Researcher: What surface of the target does this binder cover?

Modeller: A helical stretch and the loop after it, on the PTS sugar transporter subunit IIB from Enterococcus cecorum. The structures and binding effects are all computed, not measured, and may be mistaken.

Researcher: The target sequence is: MISLVVINREIFSEKDIQSWCSRYRIQRIIVFSNNINNNSVKKMSLKLHKPSDVKLNLIADSNLEYFLKKICFIDENLMLIFDDAVTMSRIIKEMNYKEKVFINDFLLTNKTINPYYSNSEIIDAIKTLLENNNNVIFKKNIYSSEVNVARYLCEGVK

The starting 66-residue minibinder is: SSNYTAAQIKAMYKEAKADKKYLTRLLSKKLKSGNYKMEEVKEIISLINASKVKMKRLAAEYAALQ

Backbone model:
């Protein structure tokens, strides 16, 4: 069962990955992030910093379709890691996953999305996730506050 | 609960040892090439130390099952 969906292109600190896995009782981490998968230091950091009892799968683009056919049969609490909201929105929509997702790849100023610093592709990806009925939450890291993006995206226009 | 068997702990220890060996070779290759950033070198060293800590922890867990 998918329990946690996040964006991360960089190294997780040991404290952060341990806290994410503990809070959501994660049993397996699935990495769709090419920034992690294609970098030996980032891969090894995740492998060594995760809890010892948490399994790890690195999913290359060539294996993506095969893995997406198998993910529904995994009877474990899953953490999914994506590069950005654009990649997340495509794969989450393809899986028909309708639950909470955490994003952090835009600027949030005074609990609004700042249009001067936000990439239009990221805004479109957020709209795609909302149309897919996902609960889209801005969360910078495990310790930060959570902001429901749908409310502030609409109100920011007015 | 999810207690590991002695055989599982031994396999995890061997994997951590292989990871440490890989990281040590990666560090050596980067230093010999001269094509590296100090932040990258510091992170590799940190990961080598993390693999050592993991090996020590797994050895202690194995001993506790005796």
């Amino acid at each position: 069962m998918i329990s946690l969906v996040v964006i991360n292109r960089e190294i997780f600190s040991e404290k952060d990955i341990q806290s994410w896995c503990s809070r959501y009782r994660i049993q397996r981490i699935i990495v769709f992030s090419n920034n992690i998968n294609n970098n030996s230091v980032k891969k090894m950091s995740l492998k060594l910093h995760k809890p010892s009892d948490v399994k790890l799968n690195l999913i290359a683009d060539s294996n993506l379709e095969y893995f997406l056919k198998k993910i529904c049969f995994i009877d474990e609490n899953l953490m999914l890691i994506f590069d950005d909201a654009v990649t997340m929105s495509r794969i989450i929509k393809e899986m028909n996953y309708k639950e909470k997702v955490f994003i952090n790849d835009f600027l949030l100023t005074n609990k609004t999305i700042n249009p001067y610093y936000s990439n239009s592709e990221i805004i479109d990806a957020i709209k795609t996730l909302l149309e897919n009925n996902n609960n889209v939450i801005f969360k910078k890291n495990i310790y930060s506050s959570e902001v429901n993006v749908a409310r502030y995206l609409c109100e920011g226009v007015k | 609960s999810s207690n590991y068997t002695a055989a599982q702990i031994k396999a995890m220890y061997k994997e951590a040892k292989a990871d440490k060996k890989y990281l040590t070779r990666l560090l050596s290759k980067k230093l010999k090439s001269g094509n590296y950033k100090m932040e990258e070198v510091k992170e590799i060293i940190s990961l080598i130390n993390a693999s050592k800590v993991k090996m020590k922890r797994l050895a202690a867990e194995y001993a506790a099952l005796q």

How do they meet?

Modeller: Two binder helices lie against the target's helical residues from Ser40 to His49, while the binder's loop residue Tyr4 reaches target Asp53. Each variant carries substitutions in the binder and is compared with the current lead, initially the starting design.

Researcher: Should Glu43Asp go into affinity maturation?

Modeller: It is optional, as predicted binding is about the same. Glu43, in helix 2, rests against target Ile11 and Val41, and the shorter aspartate only grazes them, so those contacts seem to matter little. The current lead keeps Glu43.

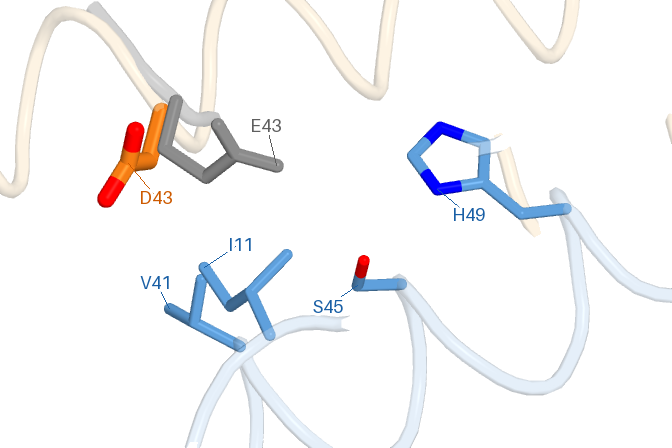
Glu43Asp near target Ile11 and Val41, with the old side chain gray, the new one orange and target residues blue. Only one of the repeated predictions is pictured each time, with dashes for its possible hydrogen bonds; only those that persist from model to model count as bonds in the text.

Researcher: Would you expect Leu58Phe to help the binder engage?

Modeller: Yes, it should help. Leu58, in helix 2, has no lasting target contact, and phenylalanine just brushes target Ser52. However, binder Lys54 now meets target Leu48, and binder Arg57 hydrogen-bonds to Ser52, so the benefit may be indirect. This becomes the current lead.

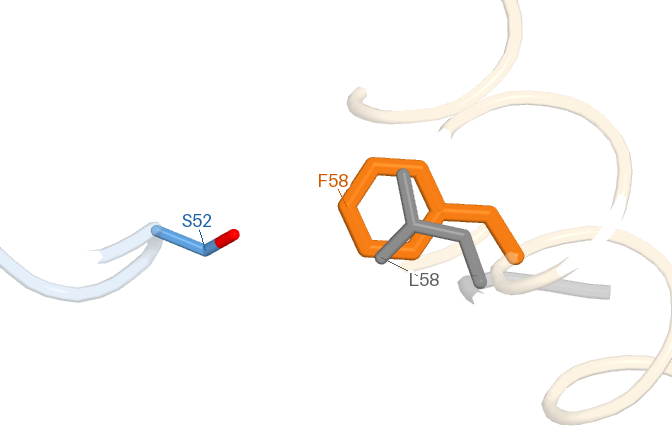
Leu58Phe beside target Ser52.

Researcher: What is the expected outcome of Glu15Lys with Met38Glu?

Modeller: Probably much weaker binding, with no reliable pose. Glu15, in helix 1, forms a salt bridge with target Lys47, while Met38, in helix 2, makes no regular contact. Putting lysine opposite lysine could be the cause, but the two substitutions cannot be separated.

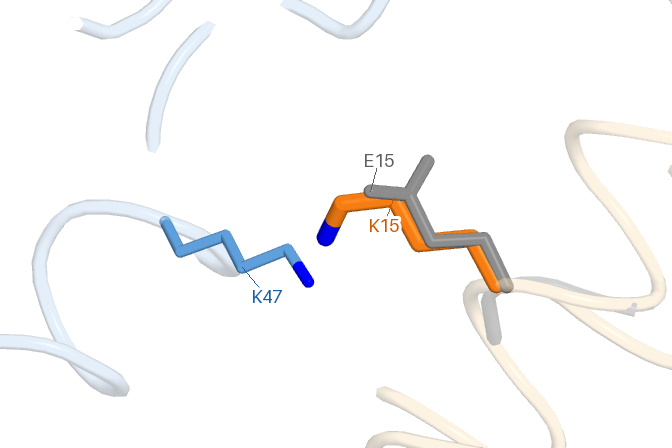
Glu15Lys near target Lys47, laid onto the earlier design's pose.

Researcher: Is Leu23Trp worth taking forward?

Modeller: No, it is predicted to undermine binding severely. Leu23, in helix 1, sits against target Met44, and with tryptophan the binder cannot be placed confidently. The large ring system may not fit the space leucine fills.

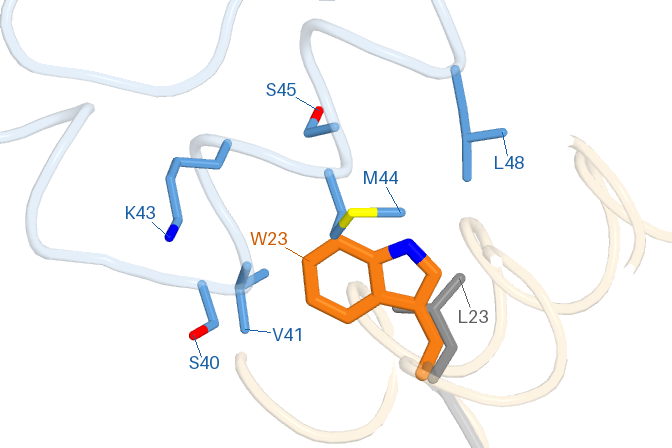
Leu23Trp laid onto the earlier design's pose, near target Val41, Met44 and Leu48.

Researcher: Would Tyr22His help engagement?

Modeller: No, it should hinder it greatly. Tyr22, in helix 1, hydrogen-bonds to target Ser40 and leans on Met44. Histidine keeps the Met44 contact but loses the bond, presumably because it lacks the reach of tyrosine's hydroxyl.

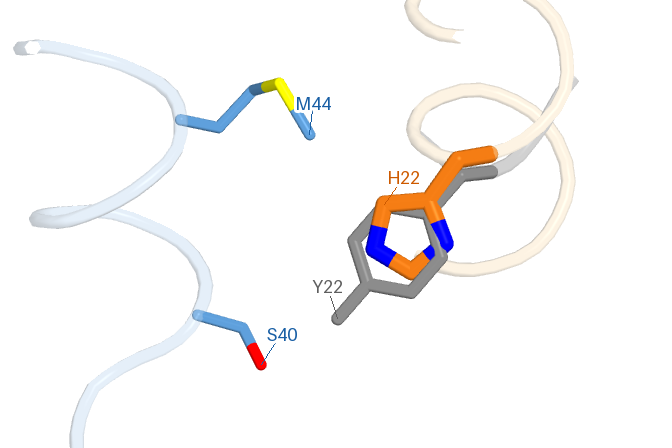
Tyr22His with target Ser40 and Met44.

Researcher: What outcome do you expect from Asp19Gln?

Modeller: Probably sharply diminished binding. Asp19, in helix 1, touches target Met44 and forms a salt bridge with target Lys47. Glutamine is longer and neutral, and the variant has no dependable pose, which suggests the charge pairing helps position the binder.

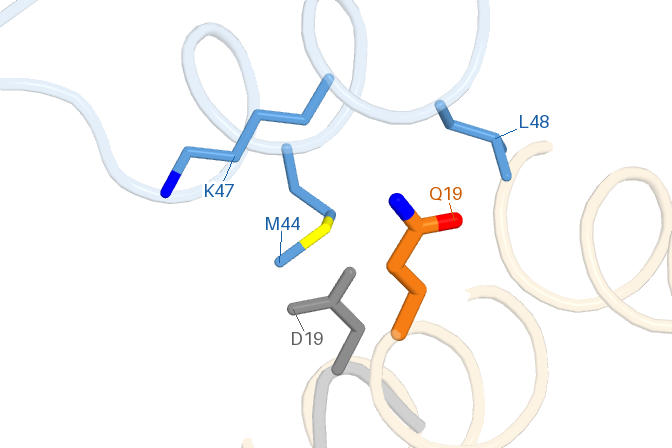
Asp19Gln with target Met44, Lys47 and Leu48.

Researcher: Should Ala50Val and Ser51Ala go forward together?

Modeller: Yes, the pair is predicted to boost binding. In helix 2, Val50 reaches target Leu48, which Ala50 does not reliably touch, and Ala51 skims Leu48 just as serine does. Binder Leu47 also gains target His49. More nonpolar contact is a plausible reason, though neither substitution can take sole credit. Both enter the current lead.

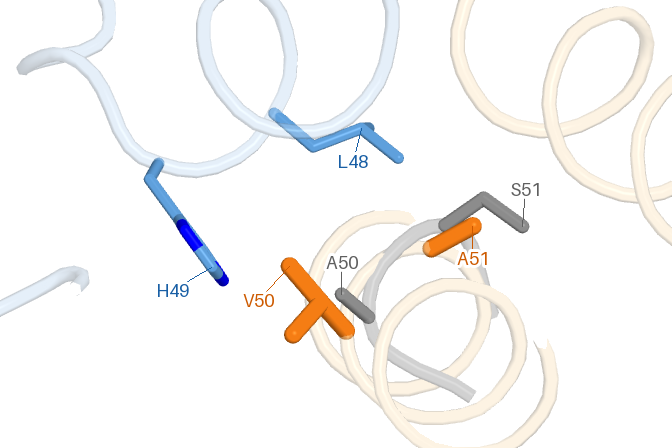
Ala50Val and Ser51Ala near target Leu48 and His49.

Researcher: Would you expect Val50Ala with Ala51Leu to help?

Modeller: No, the pair should hinder engagement. Position 50 loses target Leu48 and Leu51 picks it up. Binder Glu43 gains target Ser45, but Glu15 and Asp19 pack less well against target Lys47, and Asp19 loses Leu48. Moving the bulk along helix 2 may unsettle helix 1.

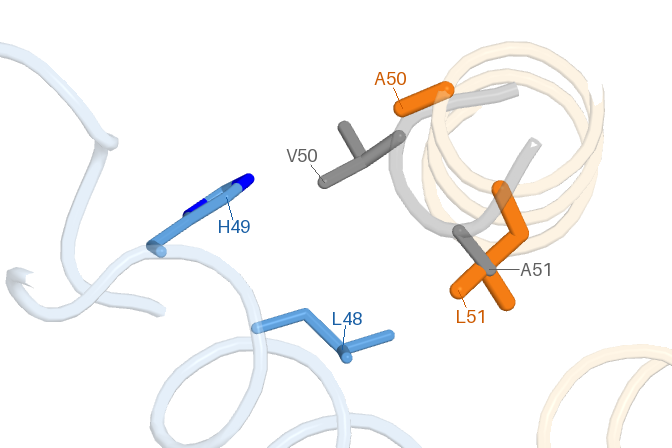
Val50Ala and Ala51Leu near target Leu48 and His49.

Researcher: What is the likely outcome of Leu23Val with Ala51Tyr?

Modeller: Probably far weaker binding, and no convincing pose emerges. Valine might fall short of target Met44, which Leu23 contacts, or tyrosine might crowd target Leu48, which Ala51 only brushes. Either or both could be responsible.

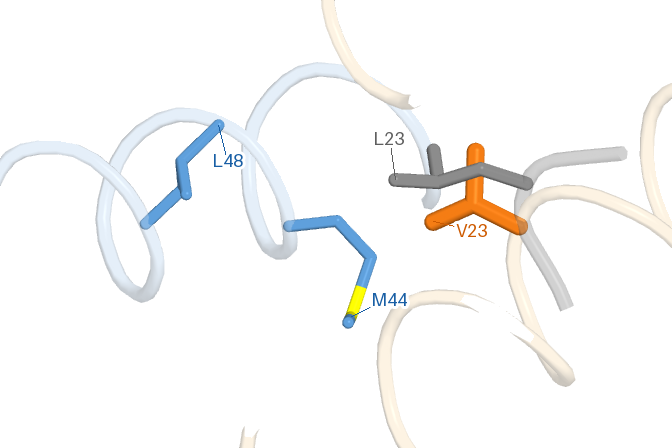
Leu23Val near target Met44 and Leu48.

Researcher: Does Glu40Lys belong in affinity maturation?

Modeller: No, it seems to weaken modelled binding. Glu40, in helix 2, lies against target Val41, and lysine loses that contact. Target His49 switches from binder Leu47 to Val50, and Tyr4 gains a hydrogen bond to target Asp53. A positive charge may be unwelcome near this lysine-rich target helix, though the contacts show no direct repulsion.

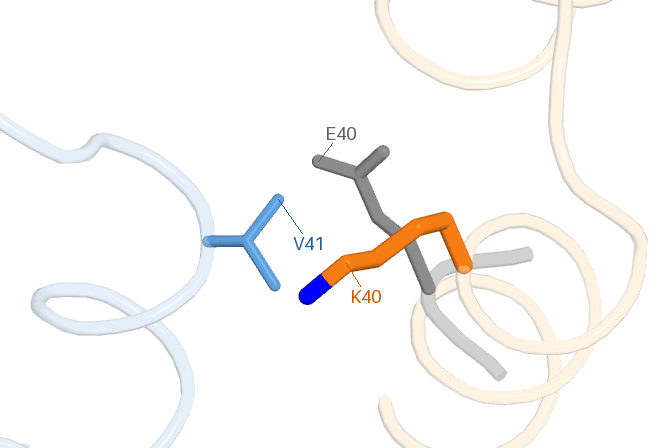
Glu40Lys beside target Val41.

Researcher: Would Tyr22Val improve engagement?

Modeller: No, it should hinder it. Valine is short and has no hydroxyl, and it gives up both the hydrogen bond to target Ser40 and the packing against Ser40 and Met44. Binder Glu40 also loses target Val41, suggesting a wider shift.

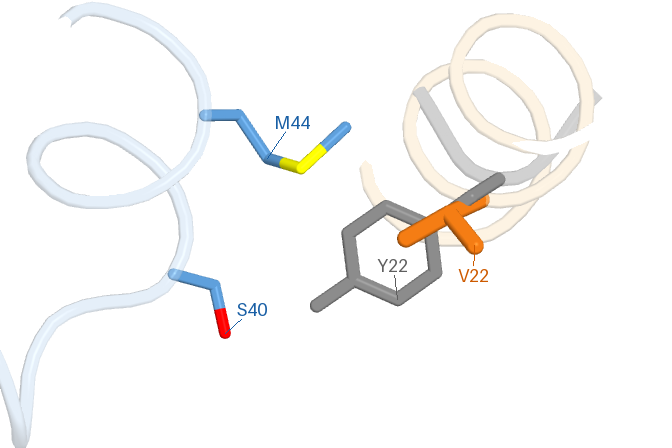
Tyr22Val with target Ser40 and Met44.

Researcher: What is expected from Tyr22Gln?

Modeller: Probably diminished binding. Glutamine still touches target Met44 but loses Ser40, so a polar side chain alone seems insufficient. Histidine, valine and glutamine all lack tyrosine's hydrogen bond, although the contacts do not explain why histidine's drop, from an earlier lead, is steeper.

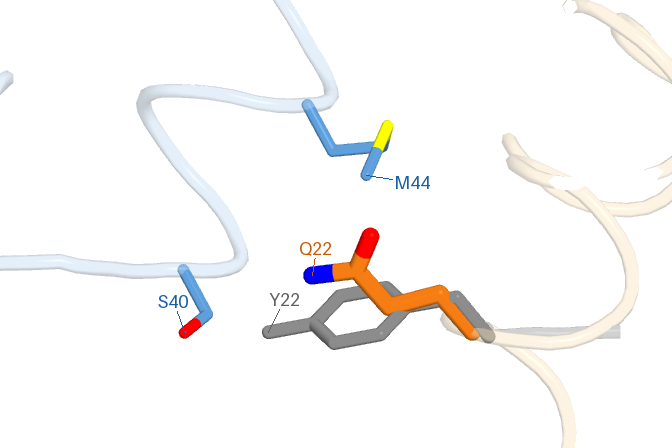
Tyr22Gln with target Ser40 and Met44.

Researcher: Should Leu47Met be carried forward?

Modeller: No, it is predicted to undermine binding badly. Leu47, in helix 2, nestles against target Met44, Ser45, Leu48 and His49. Methionine keeps the first three and trades His49 for Val41, which hardly explains so large a loss. Leucine's branched shape may fit better than a flexible, unbranched chain.

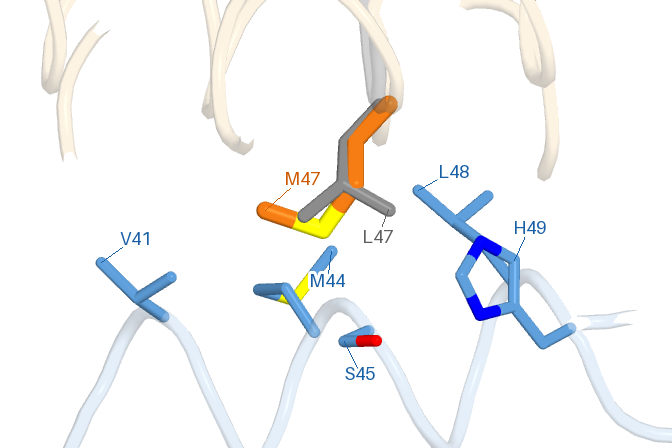
Leu47Met among target Val41, Met44, Ser45, Leu48 and His49.

Researcher: Would you expect Glu15Pro to help?

Modeller: No, it should hinder engagement. The salt bridge and packing with target Lys47 disappear, and binder Leu47 loses target His49. Proline also lacks the backbone amide hydrogen that helices rely on, so both lost charge and distortion of helix 1 could contribute.

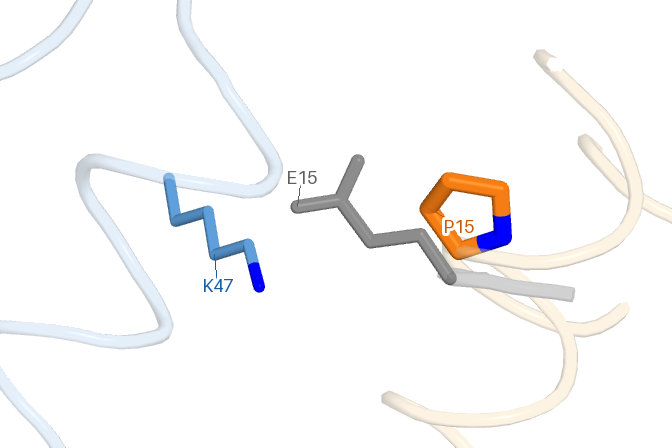
Glu15Pro near target Lys47.

Researcher: What is the expected outcome of Asp19Trp?

Modeller: Probably much poorer binding, with no trustworthy placement. Asp19 fits among target Met44, Lys47 and Leu48. Tryptophan cannot replace its salt bridge and may be too bulky there, despite the hydrophobic neighbours.

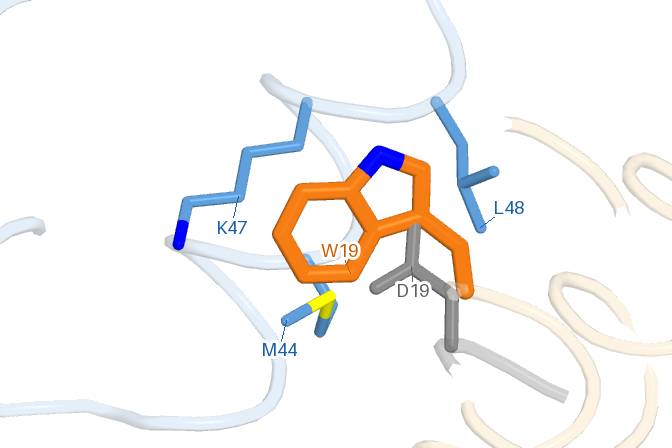
Asp19Trp with target Met44, Lys47 and Leu48.

Researcher: Is Asp19His one to take forward?

Modeller: No, it is predicted to reduce binding. Histidine touches the same three target residues, but its salt bridge to Lys47 is gone, as is the one from binder Glu15. New contacts from binder Tyr4 and Met12 to target Asp53 apparently do not compensate. Glutamine, tryptophan and histidine all remove the negative charge, the likeliest shared cause.

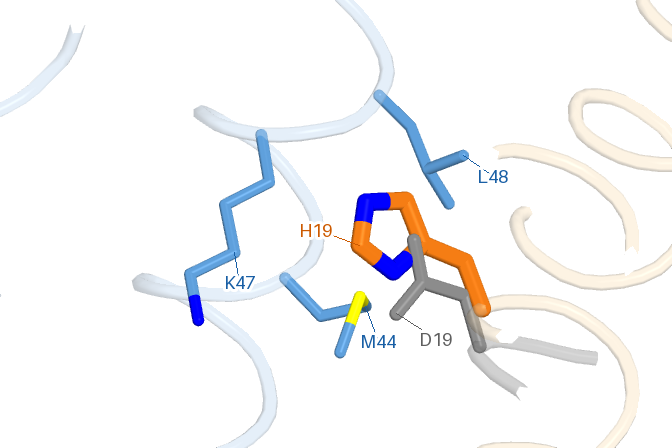
Asp19His with target Met44, Lys47 and Leu48.

Researcher: Would Met12Tyr help the binder engage?

Modeller: Yes, it should help. Met12, in helix 1, only grazes target Ser52, whereas tyrosine lies against both Ser52 and Asp53. A broad ring with a polar tip plausibly suits this polar loop. The variant becomes the current lead.

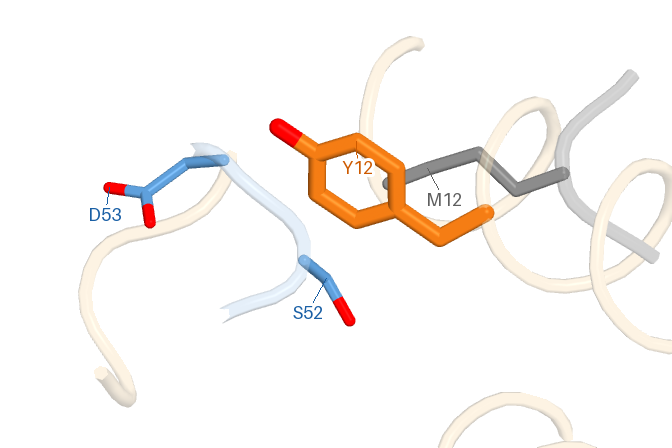
Met12Tyr with target Ser52 and Asp53.

Researcher: What do you expect from Tyr22Trp with Leu47Val?

Modeller: Probably diminished binding. Tryptophan covers target Ser40 and Met44 without the hydrogen bond, while the shorter valine keeps target Met44 and Ser45 but loses Leu48. Binder Ala51 gains Leu48 and Tyr4 bonds to target Asp53, apparently without making up the difference. Either substitution could account for the decline, and neither is kept.

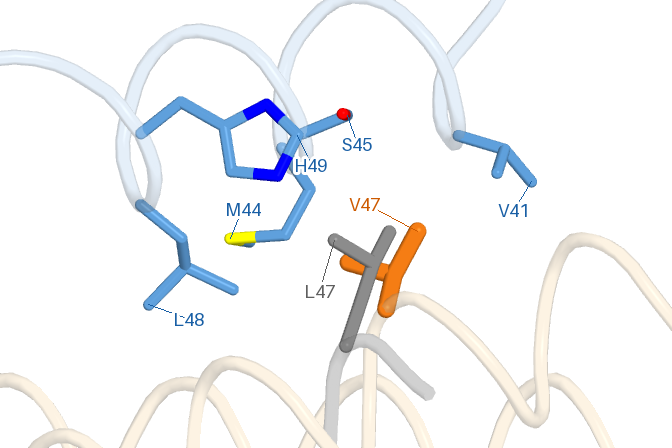
Leu47Val among target Val41, Met44, Ser45, Leu48 and His49.

Researcher: Which design comes out best overall?

Modeller: The one carrying Met12Tyr, Ala50Val, Ser51Ala and Leu58Phe. It is predicted to bind far better than the start, with a confidently modelled interface. Its sequence is: SSNYTAAQIKAYYKEAKADKKYLTRLLSKKLKSGNYKMEEVKEIISLINVAKVKMKRFAAEYAALQ

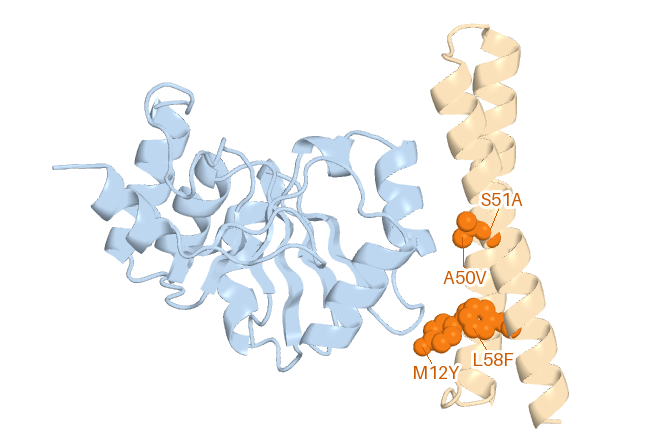
The whole final complex, with the target pale blue, the binder pale orange and side chains that differ from the start as orange spheres.

Researcher: So what does this target want from a binder?

Modeller: The predictions favor acidic residues facing target Lys47, namely binder Glu15 and especially Asp19, and a tyrosine at binder position 22 that reaches target Ser40 while resting on Met44. For the hydrophobic patch of target Met44 and Leu48, they favor leucines at binder positions 23 and 47, with Val50 and a small Ala51 as a pair. Near target Val41, they prefer glutamate to lysine at binder position 40, while position 43 accepts either acid.

The predicted gains come from positions that start with little or no contact, including aromatic rings at 12 and 58 beside the target's Ser52 loop. The predictions argue against removing the charges that pair with Lys47, losing the hydrogen bond to Ser40, putting proline at 15, or changing the size and shape of the two central leucines.